Editing a nanobody against a helix-turn-helix regulator

The target is a helix-turn-helix transcriptional regulator from Comamonadaceae, possibly one domain of it: MERTFSTSEEPTPEERAASSFRMLEAACREAGHFITGDGRVTDEAVAGLLGIAKDTLANWRAEGKGPRHYRIGIKGGRVTYRLDDLARWIESTRDDGPC

The starting nanobody, numbered sequentially along its chain: QVQLVESGGGLVQAGGSLRLSCAASGNIFYANAWGWYRQTPGSQRELVATISALLGFRAGNTNYVDSVKGRFTISGDNAKNTVYLQMSSLKPEDTAVYYCNLKLFDPDEDEFYNYWGQGTQVTVSS

The two are predicted to dock like this:
């Protein structure tokens, strides 16, 4: 089987997302955050992983920015995030550069 | 292979200011967080300030121990792989060896490693 990818010095966005997913899993293990069977974590866990206040993350949701989230429960109660979505979001933020 | 080098320590009078720097060499692409810690003889190393590297060095990604809030500011420069600790309104109780820490993810081993500098002495005289 022939495989082609960027050199080891320049990983693709997909390779970076996969590595960031594993990084987020390792961070959850260290912090004791529960990961559901389908790879989801709470908004509290995400705020911790990103190093931001929980209110900052809530403001991003209200402004329609930040990582993709899912609402479950009555009246849109609990918010969860998928680690794979979070990993992709983190890497897209790197590609956009800081402002 | 990652190495951290602190600089900027020294002797300063109470009320004065210092700026510490910590430069990393090597590949730090998956840097998770940087920190400044301090230690006096006979005590455990104390967290002073942290900054998340995951989303770049933006305001709001920082945390401080209560005793330094409003006096110290952690910041960074991605282009130079460097973080800073701006220390103002220094007090004699801030006297310590200050250590830089980098928490870095190794994607080949799926593990975090903590890297530490050699430390820089800060002495605040009354």
């Amino acid at each position: 089987m022939e495989r082609t990818f960027s050199t080891s010095e320049e990983p693709t966005p997909e390779e970076r997302a996969a590595s960031s997913f594993r990084m987020l899993e390792a961070a959850c293990r260290e912090a004791g955050h529960f990961i559901t069977g389908d790879g989801r974590v709470t908004d509290e866990a995400v705020a911790g992983l990103l190093g931001i206040a929980k209110d900052t993350l809530a403001n991003w949701r209200a402004e329609g920015k930040g990582p993709r989230h899912y609402r479950i429960g009555i009246k849109g109660g609990r918010v969860t995030y998928r680690l794979d979505d979070l990993a992709r979001w983190i890497e897209s933020t790197r590609d956009d550069g800081p402002c | 292979q990652v190495q951290l080098v602190e600089s900027g320590g020294g002797l300063v009078q109470a009320g004065g200011s210092l700026r510490l720097s910590c430069a990393a060499s090597g590949n730090i692409f998956y840097a998770n967080a940087w920190g400044w810690y301090r230690q006096t003889p006979g005590s455990q190393r104390e967290l002073v300030a942290t900054i998340s590297a995951l989303l770049g060095f933006r305001a709001g990604n920082t945390n401080y121990v209560d005793s330094v809030k409003g006096r110290f500011t952690i910041s960074g420069d991605n282009a130079k792989n460097t973080v800073y600790l701006q220390m103002s309104s220094l007090k004699p109780e801030d006297t310590a060896v200050y250590y830089c820490n980098l928490k870095l993810f190794d994607p080949d081993e799926d593990e975090f490693y903590n890297y530490w500098g050699q430390g820089t002495q800060v002495t605040v005289s009354s």

All structures and binding changes here are computed predictions, not laboratory measurements.

Design 1. Problem: Are the CDR3 edits F to A at position 105 and F to W at position 112 expected to increase affinity? Solution: No, a large decrease is expected. F105 rests against target R22 and M23, and F112 against target M23, A26, A27 and E30. The variant cannot be placed reliably. Removing one ring and enlarging the other probably spoils the fit along this helix.

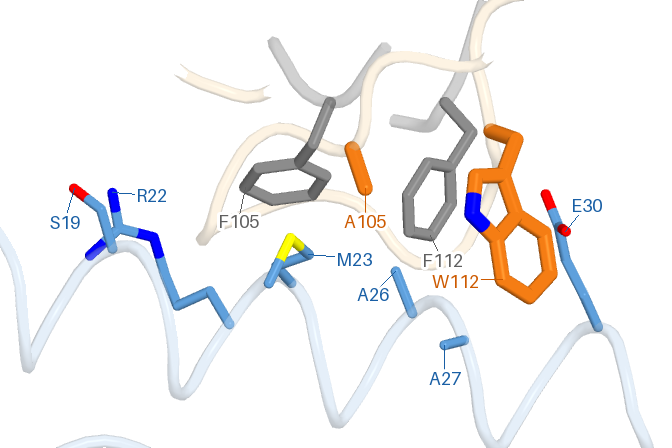
F to A at 105 and F to W at 112, overlaid on the parent's pose near target M23 and A26, with old side chains gray, new ones orange and target residues blue. Only one of the repeated predictions is pictured each time, with dashes for its possible hydrogen bonds; the description keeps to bonds found in a majority of the models.

Design 2. Problem: With L to Y at position 54 in CDR2 and F to S at position 105, is predicted binding better, worse or the same? Solution: Much worse. L54 nestles among target M23, L50 and I90, a nonpolar patch suited to leucine. No dependable binding arrangement emerges, and either the bulky tyrosine or the lost F105 ring could be responsible.

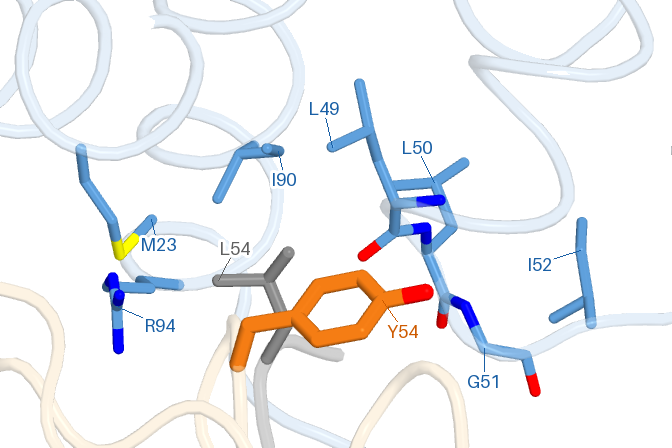
L to Y at 54, overlaid on the parent's pose near target M23, L50 and I90.

Design 3. Problem: Do G to Q at position 56 in CDR2 and P to E at position 107 in CDR3 make the modelled association less stable? Solution: No, it becomes more stable. Q56 reaches target R94, where glycine made no lasting contact. E107 trades proline's backbone hydrogen bond to target R22 for a hydrogen bond with target S19. Binder Y30 and D110 also gain hydrogen bonds. An acid plausibly suits this arginine-rich helix. Both edits enter the parent sequence.

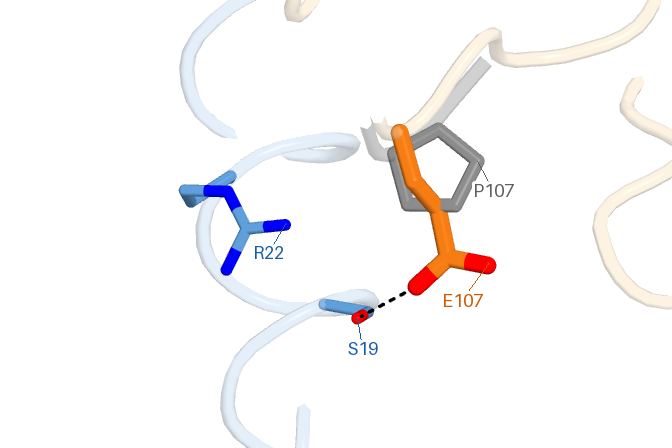
P to E at 107, with target S19 and R22.

Design 4. Problem: I am considering a variant with R to Q at position 58 in CDR2 and F to N at position 112. Is it predicted to bind better or worse? Solution: Worse, with a steep drop. Q58 loses arginine's hydrogen bond to the backbone of target G97. N112 bonds to the backbone of target M23 but gives up the ring's broad packing. One polar contact seems a poor substitute for covering a largely nonpolar surface.

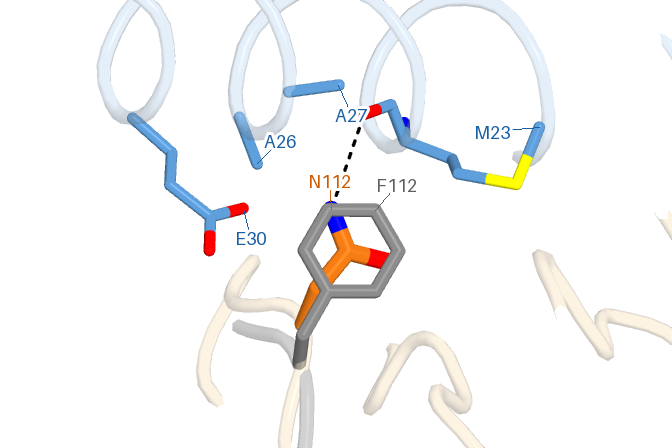
F to N at 112, with target M23, A26, A27 and E30.

Design 5. Problem: Would L to F at position 55 in CDR2 and F to Y at position 105 be worth keeping? Solution: No, predicted binding declines sharply. L55 touches target W89, whereas F55 finds no stable partner. Y105 keeps the contacts with target R22, M23 and A26, but binder L54 loses target I90. Despite new salt bridges elsewhere, disturbed CDR2 packing or the added hydroxyl may be costly.

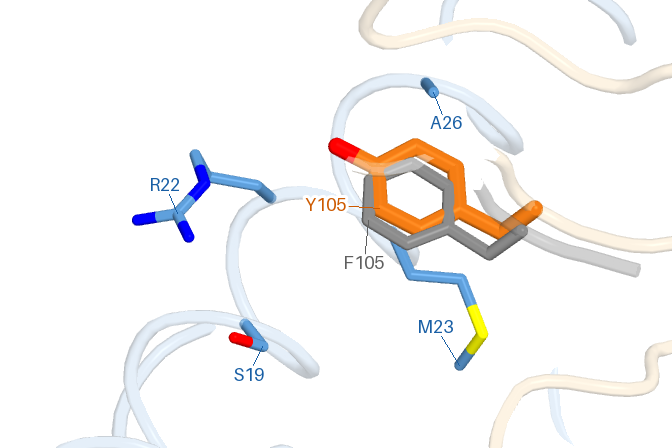
F to Y at 105, with target R22, M23 and A26.

Design 6. Problem: Are Q to G at position 56 and R to G at position 58 expected to increase affinity? Solution: No, essentially no change is expected. The glycines give up contacts with target R94 and G97, while framework residue N61 gains a hydrogen bond to the backbone of target I52. Neither side chain appears essential here, hinting that E107 mattered more in design 3. The parent sequence stays.

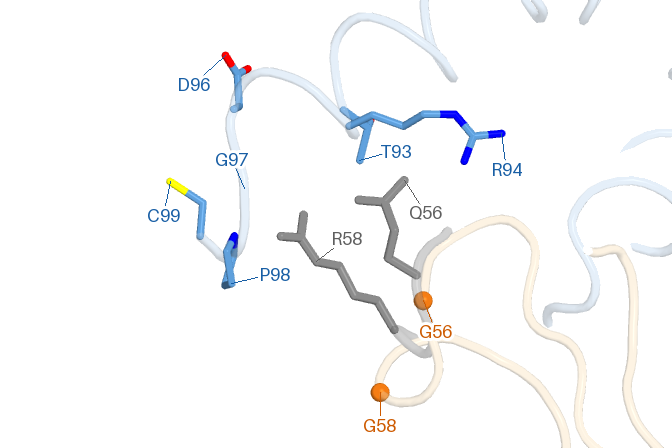
Q to G at 56 and R to G at 58, with target R94 and G97.

Design 7. Problem: How does a variant with Q to R at position 56 and F to L at position 112 compare with the parent sequence in predicted binding? Solution: It is much worse, and its placement is uncertain. Arginine puts a positive charge where Q56 meets target R94. Leucine is nonpolar but lacks the flat face that F112 lays across target A26 and A27. Either could explain the loss.

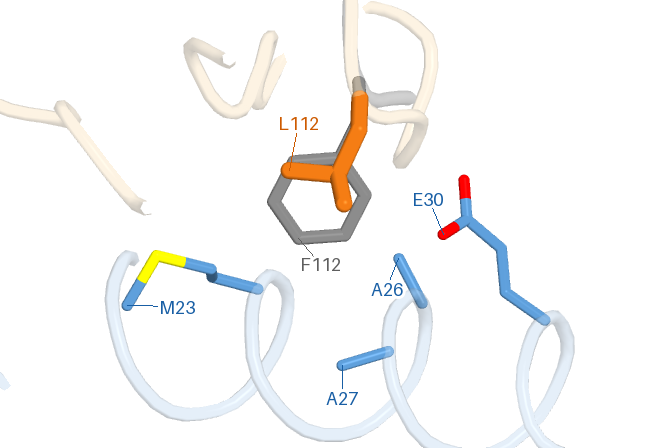
F to L at 112, overlaid on the parent's pose near target M23, A26 and A27.

Design 8. Problem: Does F to R at position 29 in CDR1 make the modelled association less stable? Solution: No, it becomes more stable. Like phenylalanine, the arginine lies against target R16 and R94 and hydrogen bonds through backbone to R94. It adds salt bridges with target E91 and D95, which apparently outweigh the nearby positive charges. This edit joins the parent sequence.

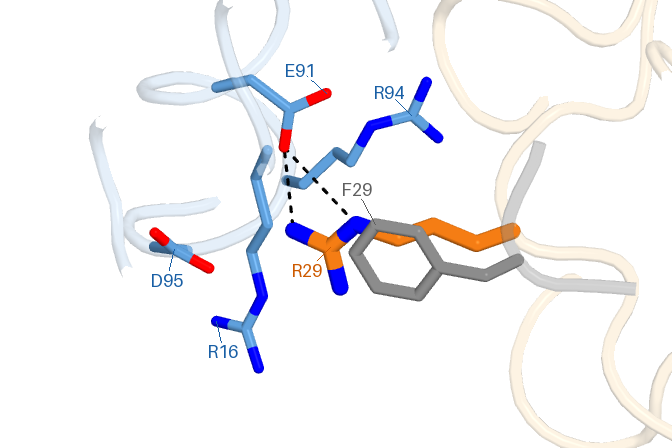
F to R at 29, with target R16, E91, R94 and D95.

Design 9. Problem: Suppose I order S to G at position 52 in CDR2 with D to N at position 106 in CDR3. Should I expect better or worse binding? Solution: Better, as predicted binding improves. G52 drops serine's contact with target G51, and position 106 has no persistent contact either way. Binder Q56 gains a hydrogen bond to the backbone of target D95, while binder R29 loses its salt bridge to that residue. These contacts do not clearly explain the gain. Both edits are carried forward.

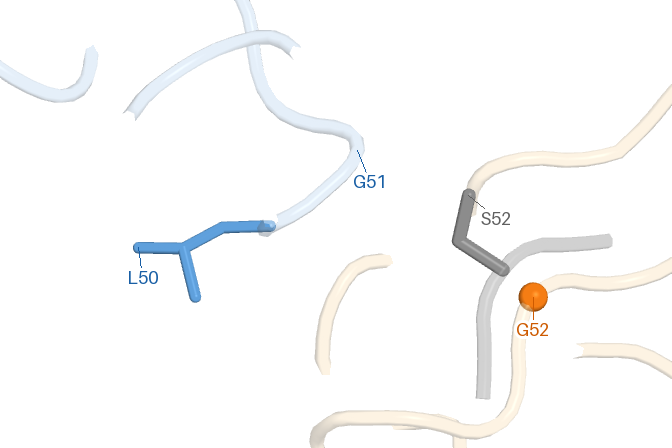
S to G at 52, with target L50 and G51.

Design 10. Problem: Would L to M at position 54 and Q to Y at position 56 be worth adopting? Solution: No, predicted binding declines. M54 retains target M23 and L50 but misses I90. Y56 still touches target R94 but loses D95. Leucine's branched shape may fill its patch better than methionine does, though the effects cannot be separated.

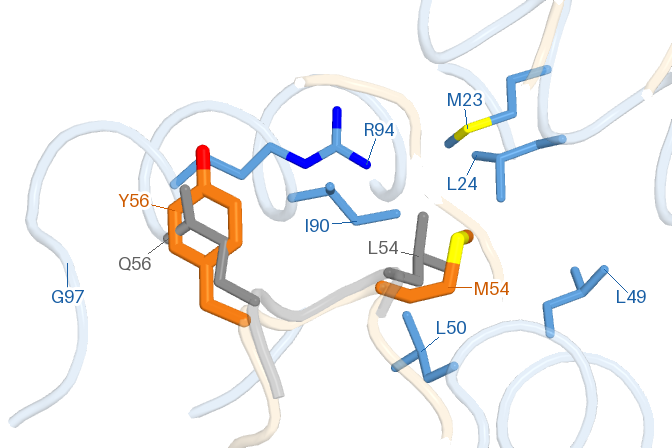
L to M at 54 and Q to Y at 56, with target M23, L50, I90 and R94.

Design 11. Problem: Are Y to S at position 30 in CDR1 and F to L at position 105 expected to increase affinity? Solution: No, a large decrease is expected. Y30 covers target S19, S20 and M23, and F105 covers target R22, M23 and A26. The variant has no trustworthy placement, perhaps because both edits withdraw a ring from around that methionine.

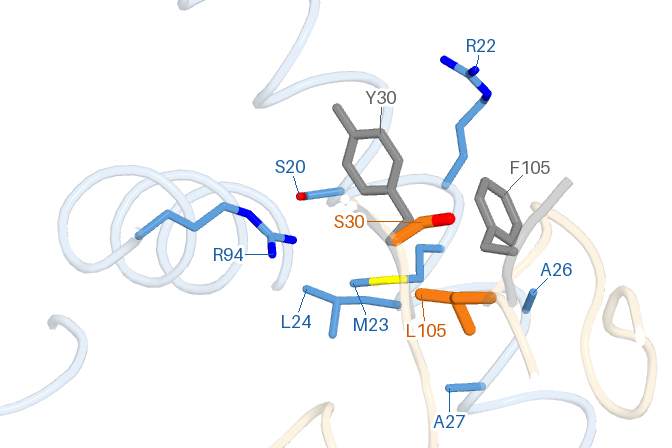
Y to S at 30 and F to L at 105, overlaid on the parent's pose near target S20, R22 and M23.

Design 12. Problem: With L to I at position 54 and L to P at position 55, is predicted binding better, worse or the same? Solution: Worse. I54 keeps target M23 and I90, and P55 keeps target W89, but both lose target L50. Binder Q56 and R58 lose hydrogen bonds too. Since both replacements are nonpolar, shape and loop geometry probably matter here.

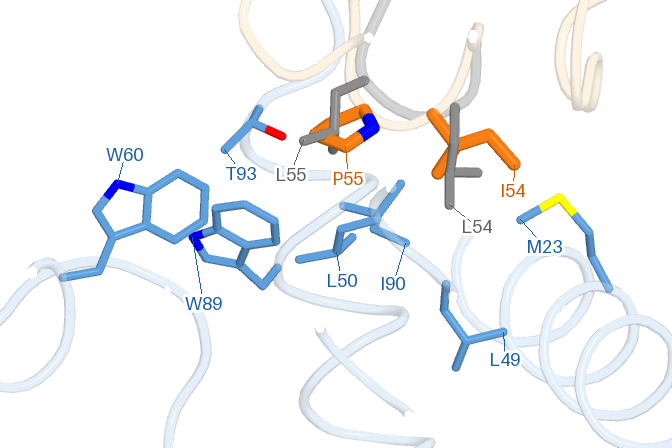
L to I at 54 and L to P at 55, with target M23, L50, W89 and I90.

Design 13. Problem: Do the CDR2 edits R to S at position 58 and A to I at position 59 make the modelled association less stable? Solution: Yes, it becomes less stable. S58 loses the hydrogen bonds that R58 now makes to target T93. A59 only grazes the target, whereas I59 meets target W60 and P98. Binder Q56 loses target R94 and D95, so the added bulk may gain contacts by displacing the loop.

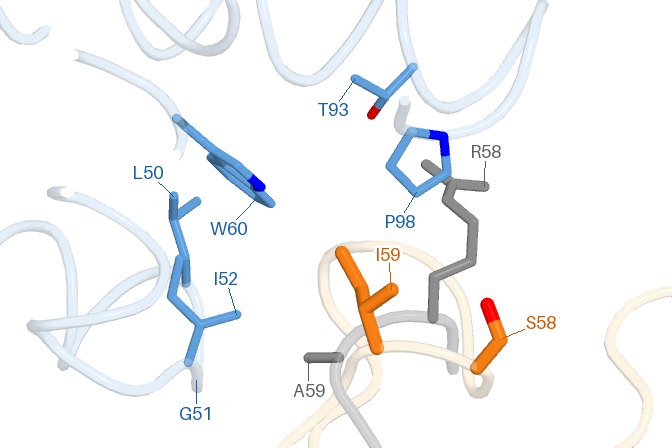
R to S at 58 and A to I at 59, with target W60, T93 and P98.

Design 14. Problem: I might order Y to Q at position 30 with L to Y at position 54. Is that predicted to bind better or worse? Solution: Far worse. Q30 hydrogen bonds to target S19 and keeps M23, but loses S20. Y54 touches only target L50, abandoning M23 and I90. Together with design 2, this suggests that tyrosine fits the leucine's site poorly.

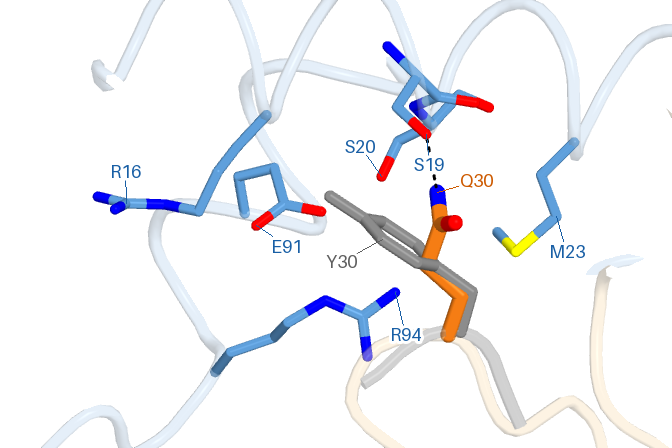
Y to Q at 30, with target S19, S20 and M23.

Design 15. Problem: Would Q to R at position 56 and R to I at position 58 be worth keeping? Solution: No, predicted binding declines. R56 keeps target R94 but loses D95, and I58 merely brushes target T93, unable to replace the hydrogen bonds. Binder R29 also stops packing against target R94. Since glycines were tolerated in design 6, crowding or charge repulsion may matter as much as the missing bonds.

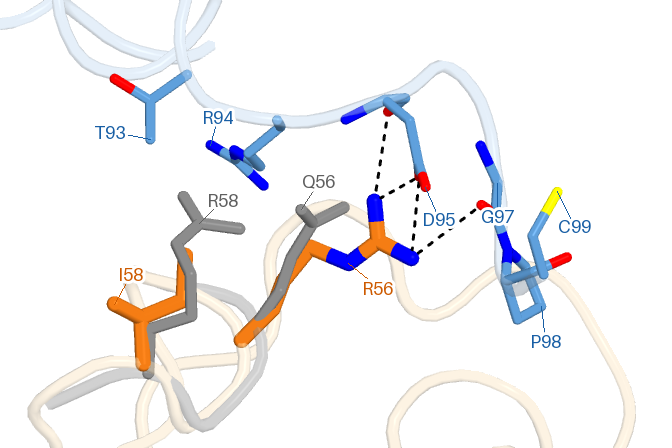
Q to R at 56 and R to I at 58, with target T93, R94 and D95.

Design 16. Problem: Is Y to L at position 30 expected to increase affinity? Solution: No, about the same affinity is expected. L30 keeps target M23 while letting go of S19 and S20, and binder E107 gains a salt bridge to target R22. A ring seems optional here, which points toward position 105 or the very small serine in design 11. The parent sequence is unchanged.

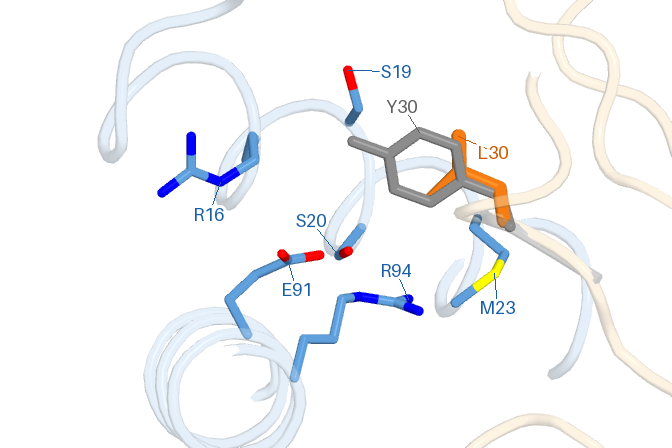
Y to L at 30, with target S19, S20 and M23.

Design 17. Problem: With F to I at position 105 and D to T at position 110 in CDR3, is predicted binding better, worse or the same? Solution: Much worse, with no reliable arrangement on the target. D110 forms a salt bridge with target R22 and a backbone hydrogen bond to target R29. Threonine removes the charge and isoleucine removes the F105 ring, so both plausibly loosen the hold around R22.

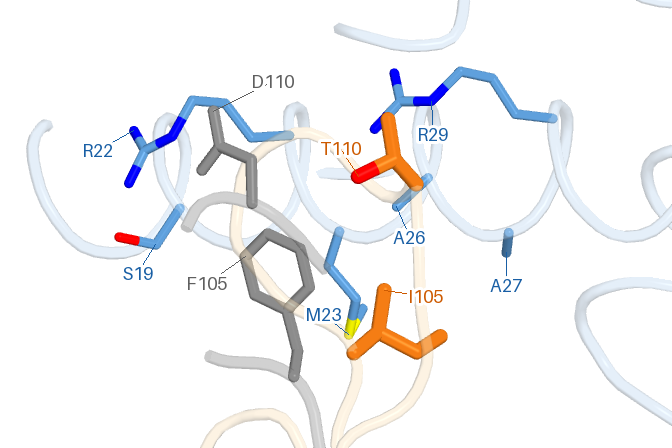
F to I at 105 and D to T at 110, overlaid on the parent's pose near target R22, M23 and R29.

The best overall is design 9, which carries R29, G52, Q56, N106 and E107. It has a confidently modelled interface and is predicted to bind far better than the start: QVQLVESGGGLVQAGGSLRLSCAASGNIRYANAWGWYRQTPGSQRELVATIGALLQFRAGNTNYVDSVKGRFTISGDNAKNTVYLQMSSLKPEDTAVYYCNLKLFNEDEDEFYNYWGQGTQVTVSS

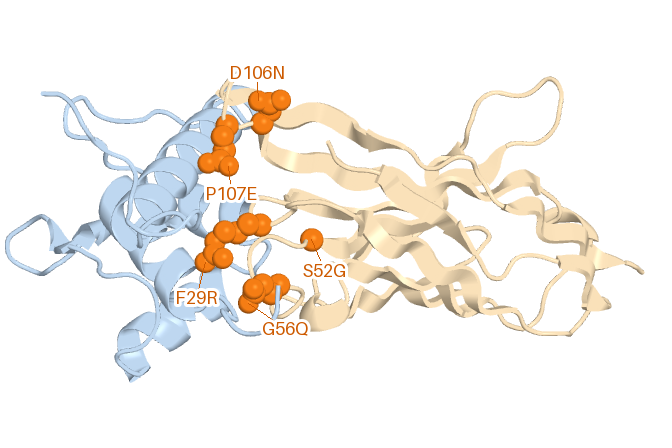
The final complex, with the target pale blue, the binder pale orange and side chains that differ from the start as orange spheres.

The predictions favor a close nonpolar fit around target M23. Binder F105 and F112 cover that helix, while L54 and L55 reach target L50, W89 and I90. Every design that changes one of these four fares worse, although always with a second edit present. Binder position 30 accepts either tyrosine or leucine against target M23.

Around this core, the predictions favor matched polar groups on the binder: R29 toward target E91 and D96, E107 toward target S19, D110 toward target R22, and K103, never varied, toward target E30. Binder Q56 and R58 hydrogen bond to target D95 and T93 but look less essential, and G52 and N106 help as a pair for unclear reasons. The predictions argue against replacing either CDR3 phenylalanine, reshaping the two leucines, putting arginine at 56, or adding bulk at 59 while shortening 58.